Tuning a minibinder against an Enterococcus aquimarinus GP-PDE protein

A proline, followed by a methionine and a tryptophan in a surface loop, marked the site addressed on the GP-PDE domain-containing protein of Enterococcus aquimarinus. The binder was a three-helix protein of 63 residues. All structures and outcomes here came from computational prediction, not measurement, and real binding may differ.

Target sequence: MYLTAHSGSDQTPENSLAFANFFKDKKGIDVIEVDVRCNPQGELVLSHDALAKKEYVRLSELLLILEGTTIKLNCDLKEANLEPQVYQLAQKNNQWSQIYLSGNVSLNYLKNWPEQLLINLENFVGRQGQSPMWDEDDACEKLEWLGQQGARVINLSHLFYTERLARKGNELELSFSLWTVDDLADIRRYQDQGIFNVTTRRAMEYLNQQEVFR

Starting binder: MTEEDKEFAKEQIERLLKMTNDELDKAQKKYAEKIESGEATKRDFTVFFLILAVKNQNLDRFK

In silico complex, binder last:
């Protein structure tokens, strides 16, 4: 199972170089996650919220910290149409293989990078003209439809993840990425189930609890 | 699905669309905690789902 440190995990500053520097050499961390936007100058920057400050950390600066490491970066895209810019920036440093894209991702890019897109199931659940409620029957239908569109990794709040969805995903040969899991017993349970990825704010706390001789 | 459920969802969408990002984050945490504790109602699950839809700017499918 991949373990992803959510931006700001273990009391590090969110969307910062300090966050990346802290995790870049931590054994047992596979991925770090940050929020990505584009500034008025056309640069990719790190921010959860709409840009209101004078300066933000650039994605290019964070990529340099991860260069030559085994640590992958999940870019949670907060705006549409950022995929080509992330690709170009990462490719310049030969780092595209370190990148996952999540958030505001277009299914059109599944043809290019099917295994690097984490597709939010929640964005597709809901039948036209019906109650805007979570419907597990519809969720299973949408898993099948997303698989047909070329999706390989399904991103989902762990609060919607059920045994029924797990069985459906297994039938479809889909992988699950679950967020945000902050109960350490739940992270352990998902690891034992062979979940593809868990995203947590307690990444080091989980690893320290797991510190049993191999 | 009842007409009461449709009216509830419509009212929540209108309320959530008026929230700031900070207010949405706090609401998301509140409803997630209710779900994790086993205290959540079916309507609480609906609100949690709608919060995600608003944050992801993905409400067209409910029009």
């Amino acid at each position: 199972m991949y373990l992803t440190a959510h931006s700001g995990s273990d009391q590090t500053p969110e969307n910062s170089l300090a966050f990346a520097n802290f995790f870049k050499d931590k054994k047992g961390i596979d991925v770090i996650e940050v929020d990505v936007r584009c500034n008025p100058q056309g640069e990719l920057v790190l921010s959860h919220d709409a840009l209101a400050k004078k300066e933000y950390v650039r994605l290019s600066e964070l990529l340099l910290i991860l260069e030559g490491t085994t640590i992958k970066l999940n870019c949670d895209l907060k705006e549409a149409n950022l995929e080509p810019q992330v690709y170009q920036l990462a490719q310049k440093n030969n780092q595209w293989s370190q990148i996952y894209l999540s958030g505001n991702v277009s299914l059109n890019y599944l043809k290019n990078w099917p295994e690097q897109l984490l597709i939010n199931l929640e964005n597709f659940v809901g039948r036209q003209g019906q109650s805007p409620m979570w419907d597990e029957d519809d969720a299973c239908e949408k898993l099948e439809w997303l698989g047909q569109q070329g999706a390989r990794v399904i991103n989902l709040s762990h609060l919607f993840y059920t045994e029924r969805l797990a069985r459906k995903g297994n039938e479809l040969e889909l992988s699950f990425s679950l967020w945000t899991v902050d109960d350490l017993a739940d992270i352990r349970r998902y690891q034992d189930q062979g979940i593809f990825n868990v995203t947590t704010r307690r990444a080091m706390e989980y690893l320290n609890q797991q510190e049993v001789f191999r | 699905m009842t007409e009461e459920d449709k009216e509830f969802a419509k009212e929540q969408i209108e309320r959530l669309l008026k929230m700031t990002n900070d207010e949405l984050d706090k609401a998301q945490k509140k409803y997630a905690e209710k779900i994790e504790s086993g205290e959540a109602t079916k309507r609480d699950f609906t609100v949690f789902f709608l919060i995600l839809a608003v944050k992801n700017q993905n409400l067209d499918r409910f029009k």

Each design changed the best binder so far, called the parent sequence, and was compared with it.

Design 1. R61Y changed an arginine in the binder's end loop that rested against target N123 and hydrogen-bonded to the backbone of E122, N123 and V125. The predicted outcome, relative to the parent sequence, was a loss, and the change was dropped. Tyrosine kept only the packing on N123, and binder E36 lost its bond to target H158. Arginine's reach and multiple donor groups probably suited this stretch of backbone better.

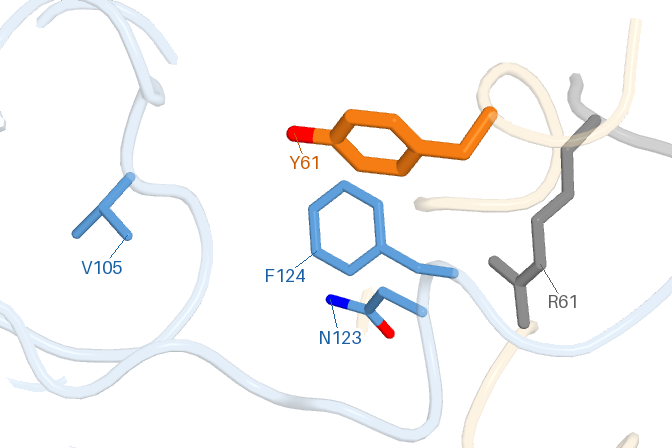
R61Y beside target N123 and F124, with the old binder laid onto the new pose, the old side chain gray, the new one orange and target residues blue. In every panel, a dashed line is a polar contact in that particular model; the text follows the consensus of the predictions, so the two can differ.

Design 2. M1Q, E36Y and F45K came together. Binder M1 had touched target S131, E36 in helix 2 had bonded to target H158 and touched L159, and F45 in helix 3 had leaned on target F160. Following these changes, the binder was predicted to bind more strongly, and it became the parent sequence. Q1 bonded to the target's S131 backbone and reached M133, while K45 only grazed F160. Y36 lay against target H158, L159 and D186 and hydrogen-bonded to D183 and D186. A neutral donor plausibly suited those aspartates better than another acid, though no change was isolated.

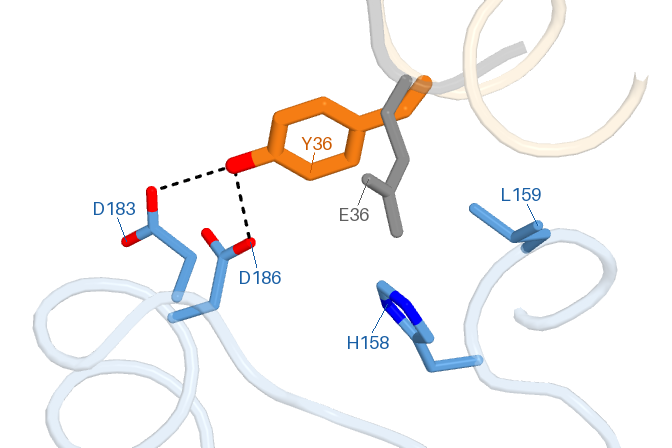
E36Y with target H158, L159, D183 and D186.

Design 3. F48Y added a hydroxyl to a helix 3 ring that lay against target S157, L159 and F160. Carrying it, the modelled complex appeared about as stable as that of the parent sequence, so F48 stayed. Tyrosine kept the packing and bonded to S157, perhaps just repaying the cost of removing water from its hydroxyl.

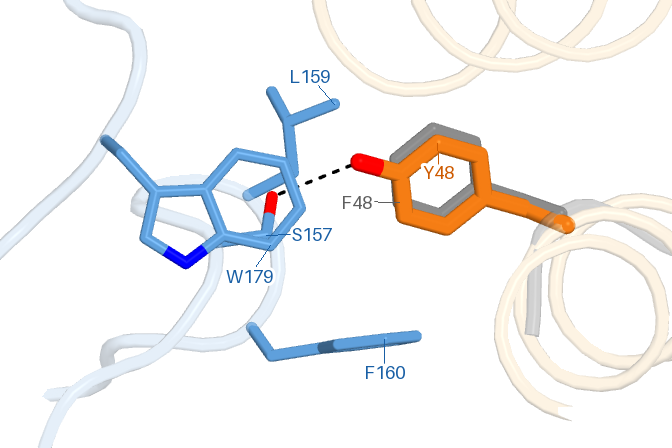
F48Y with target S157, L159, F160 and W179.

Design 4. A9K replaced a helix 1 alanine that sat against target P132. With lysine there, the predicted complex seemed far more loosely bound, and the change was discarded. K9 touched target S131 and P132, but binder D5 lost its backbone bond to S131, and binder Y36 and F48 lost some packing. A long, charged side chain may have fitted poorly against this loop.

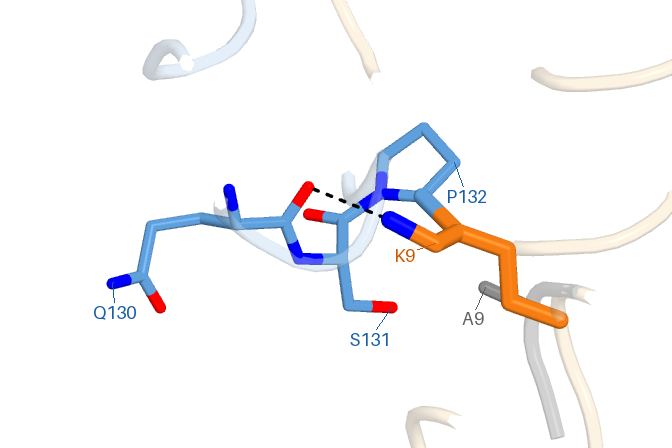
A9K beside target Q130, S131 and P132.

Design 5. Q1M, L52Y and N58A were combined. Binder Q1 had bonded to the target's S131 backbone, L52 in helix 3 had touched target E122 and W179, and loop residue N58 had bonded to target N123. Against the parent sequence, the computed result was a large loss, and none was kept. Y52 gained a hydrogen bond to target N120, but M1 offered only packing and A58 made no lasting contact. Either the lost bonds or the bulkier ring could have been responsible.

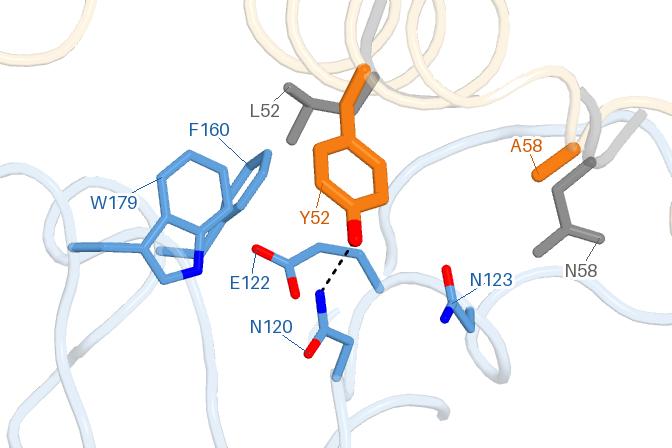
L52Y and N58A with target N120, E122, N123 and W179.

Design 6. F49R replaced the helix 3 ring nestled among target E122, V125, P132, M133 and W134. Following this change, the binder was expected to bind far more weakly, and F49 stayed. The binder could not be placed reliably, so its new contacts were unknown. A charge was probably costly in this largely nonpolar pocket.

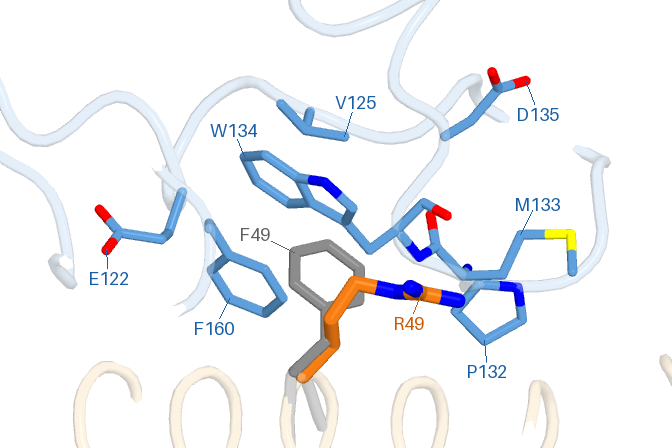
F49R laid onto the earlier design's pose, among target E122, V125, P132, M133 and W134.

Design 7. Q1M, Y36E and L52Y altered the binder's contacts with, respectively, target S131 and M133, the patch around H158 and D186, and E122 and W179. Carrying them, the modelled complex appeared much less stable, so the parent sequence stood. Y52 again bonded to target N120, but M1 lost the backbone bond and E36 kept only L159. Glutamate may have been unwelcome near the target's aspartates, although its share of the loss could not be separated.

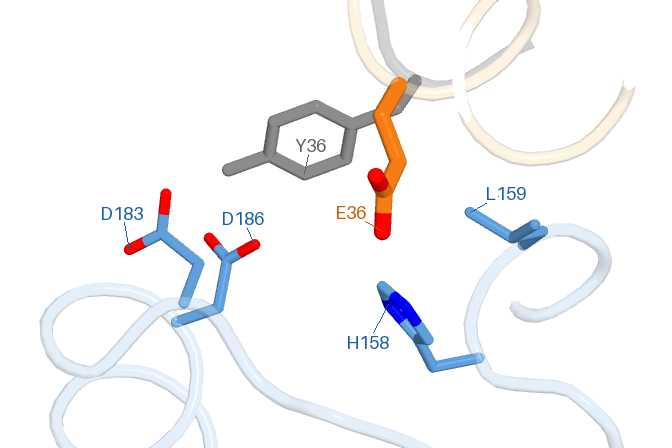
Y36E with target H158, L159, D183 and D186.

Design 8. Q1K, F62G and K63G changed both ends of the binder. Q1 had bonded to target S131, F62 had covered target G126 and P132, and K63 had made a backbone bond with target Q128. With these changes, the predicted complex seemed much more loosely bound, and all were dropped. K1 and G63 held no lasting contact, G62 merely brushed target R127, and the binder shifted. Lost anchoring and a floppier tail were plausible causes.

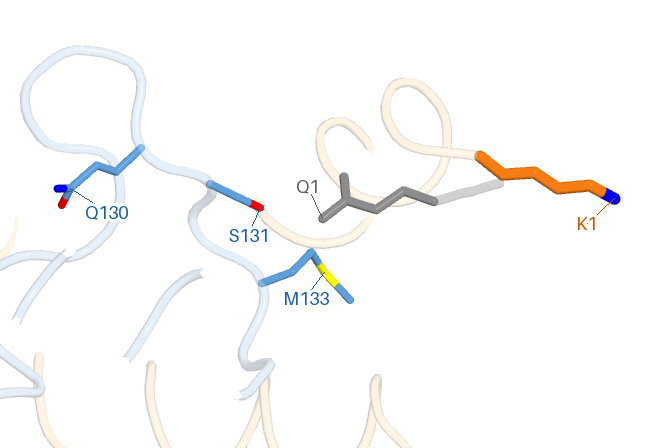
Q1K beside target Q130, S131 and M133.

Design 9. N21L, L52I and F62S were made together. Binder N21 in helix 2 had grazed target D49, L52 had met target E122 and W179, and F62 had covered target G126 and P132. The predicted binding outcome was a large loss, leaving the parent sequence in place. L21 packed against target H48 and D49, and I52 kept leucine's partners, but S62 lost its hold and the binder moved. As in design 8, removing the F62 ring was a possible but unproven cause.

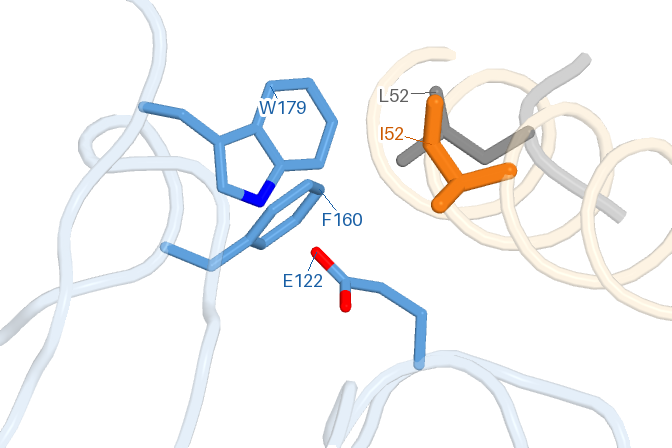
L52I with target E122, F160 and W179.

Design 10. F48W enlarged the binder ring lying on target S157, L159 and F160. Following it, the binder was predicted to bind about as strongly as before, and F48 was retained. Tryptophan also reached target W179, but binder F49 and L50 came off target P132, so the gains and losses may have cancelled.

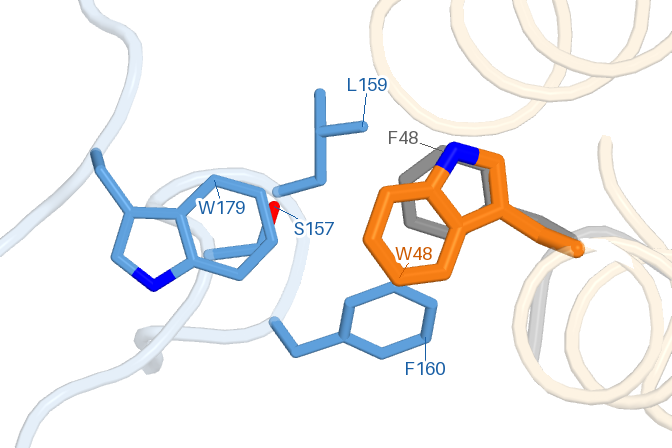
F48W with target S157, L159, F160 and W179.

Design 11. K42P, F49K and N56S all fell in helix 3, where K42 had touched target M133, F49 had filled the pocket by target V125 and W134, and N56 had skimmed target N123. Carrying them, the computed complex appeared far less stable, and none was adopted. No trustworthy placement emerged. A buried charge at position 49 would echo design 6, but proline could also have distorted the helix.

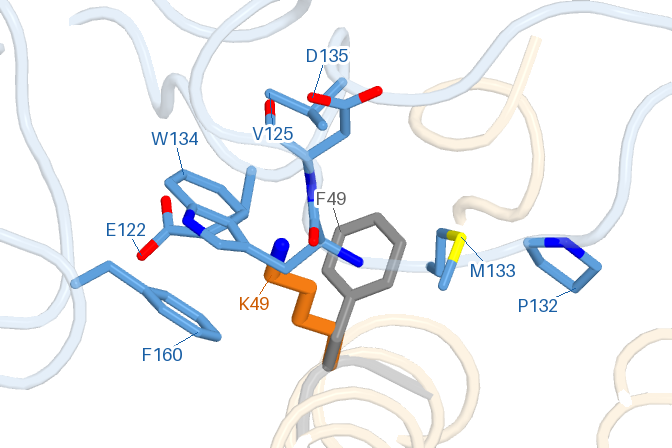
F49K laid onto the earlier design's pose, among target E122, V125, P132, M133 and W134.

Design 12. Q1E, Y36E and F49Y changed the binder residues that bonded to target S131, bonded to target D183 and D186, and filled the pocket. With them, the modelled complex seemed more loosely bound, and the parent sequence remained. E1 scarcely reached S131, and E36 kept only target L159. Y49 bonded to the target's V125 backbone and touched F160, but left P132 and M133. The new bond apparently did not make up for the combined losses.

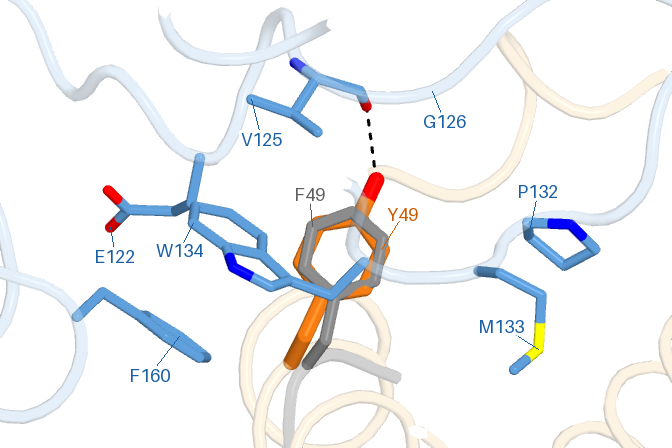
F49Y among target E122, V125, P132, W134 and F160.

Design 13. A9V enlarged the helix 1 alanine resting on target P132. Compared with the parent sequence, the predicted outcome was a gain, and V9 was carried forward. Valine spanned target S131, P132 and M133, and binder K42 traded its packing on M133 for a salt bridge with target D135. A compact nonpolar group probably filled space that lysine had suited poorly. Binder D5 lost its backbone bond here too, suggesting that bond was dispensable.

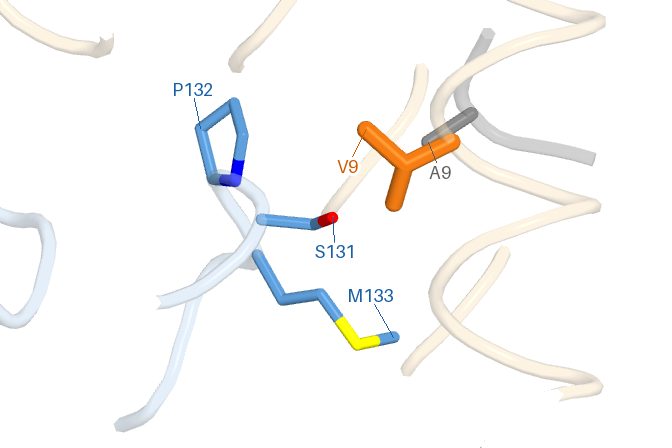
A9V beside target S131, P132 and M133.

Design 14. L52Y, now alone, replaced the binder leucine touching target W179. Following it, the binder was expected to bind far more weakly, so L52 stayed. Y52 bonded to target N120 and packed against E122 and W179, but binder Q1 lost its bond to target S131, and V9 left S131 and M133. The larger ring may have levered the binder away from that loop, and it probably contributed to the losses in designs 5 and 7.

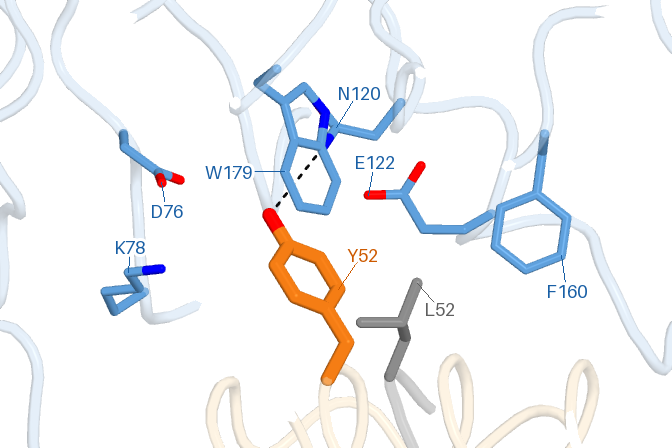
L52Y with target N120, E122, F160 and W179.

Design 15. A53L lengthened a helix 3 alanine that had no consistent contact with the target. Carrying it, the modelled complex appeared more stable, and this design became the parent sequence. L53 only brushed target E122 and P132, which hardly explained the gain. The effect may have been indirect, since binder N56 gained hydrogen bonds to target E122 and N123, although the K42 salt bridge disappeared.

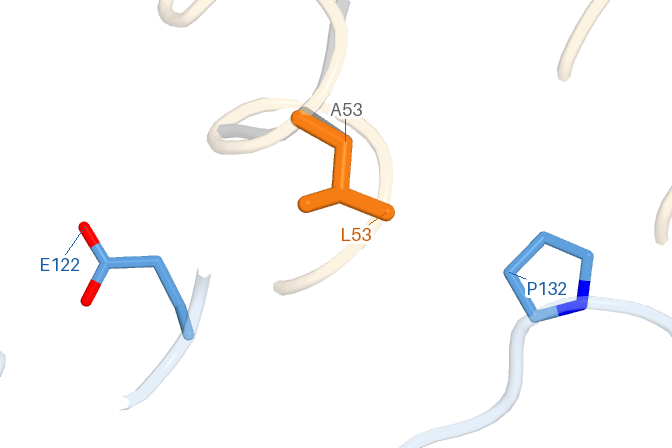
A53L with target E122 and P132.

Design 16. F49H changed the binder ring enclosed by target E122, V125, P132, M133, W134 and F160. With histidine, the predicted complex seemed far more loosely bound, and F49 was kept. H49 bonded to the backbone of E122 and P132 but no longer packed against P132 or M133, while binder N56 and R61 lost hydrogen bonds. The pocket apparently rewarded nonpolar surface over added polar bonds.

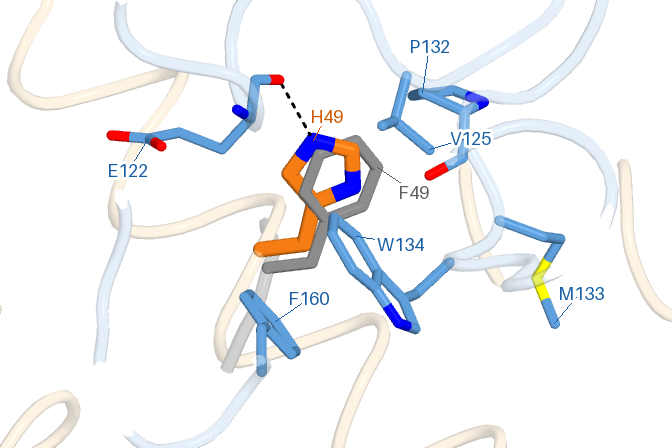
F49H among target E122, V125, P132, M133, W134 and F160.

Design 17. V9Y replaced the binder valine spanning target S131, P132 and M133. The computed binding outcome against the parent sequence was a loss, and V9 remained. Tyrosine made only glancing contact with P132, and binder Q1 and D5 came off M133. The ring was probably too large to settle against the loop.

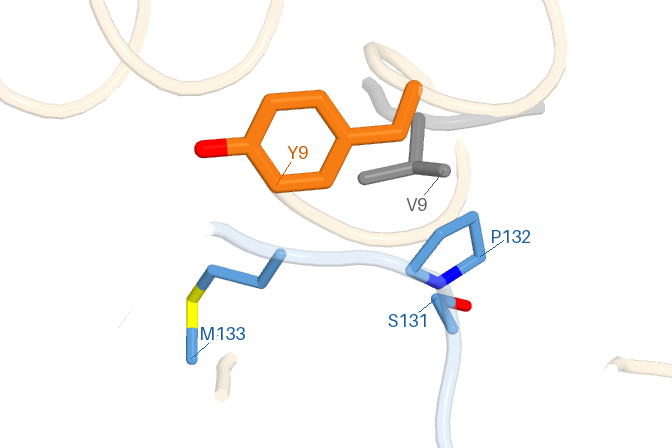
V9Y beside target S131, P132 and M133.

The best binder overall was design 15, carrying M1Q, A9V, E36Y, F45K and A53L. It was predicted to bind far better than the starting binder, and its interface was modelled with confidence.

Final binder: QTEEDKEFVKEQIERLLKMTNDELDKAQKKYAEKIYSGEATKRDKTVFFLILLVKNQNLDRFK

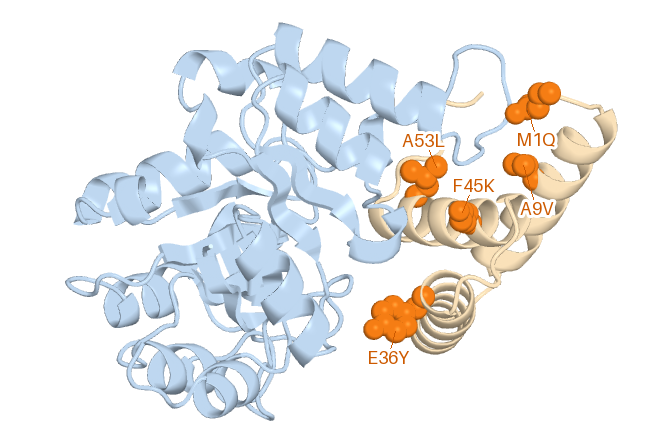
The whole final complex, with the target pale blue, the binder pale orange and side chains that differ from the start as orange spheres.

The predictions favored a nonpolar core on binder helix 3, with phenylalanine at 49 in the pocket lined by target V125, P132, M133, W134 and F160, and leucine at 52 against target W179. Leucine was preferred over alanine at binder position 53, while 48 accepted phenylalanine, tyrosine or tryptophan about equally. Against the target's P132 loop, binder position 9 did best with compact, nonpolar valine.

Around that core, the predictions favored binder R61 bonding to the target backbone near N123, accompanied by N56 and N58. They also favored designs with binder Y36 facing target D183 and D186, Q1 at target S131, and F62 over target G126 and P132, although these positions and N58 were changed only in combinations. The choices to avoid, by the same predictions, were charged or polar residues at binder position 49, long or bulky ones at 9, and tyrosine at 52 or 61, even where the replacement offered a new hydrogen bond.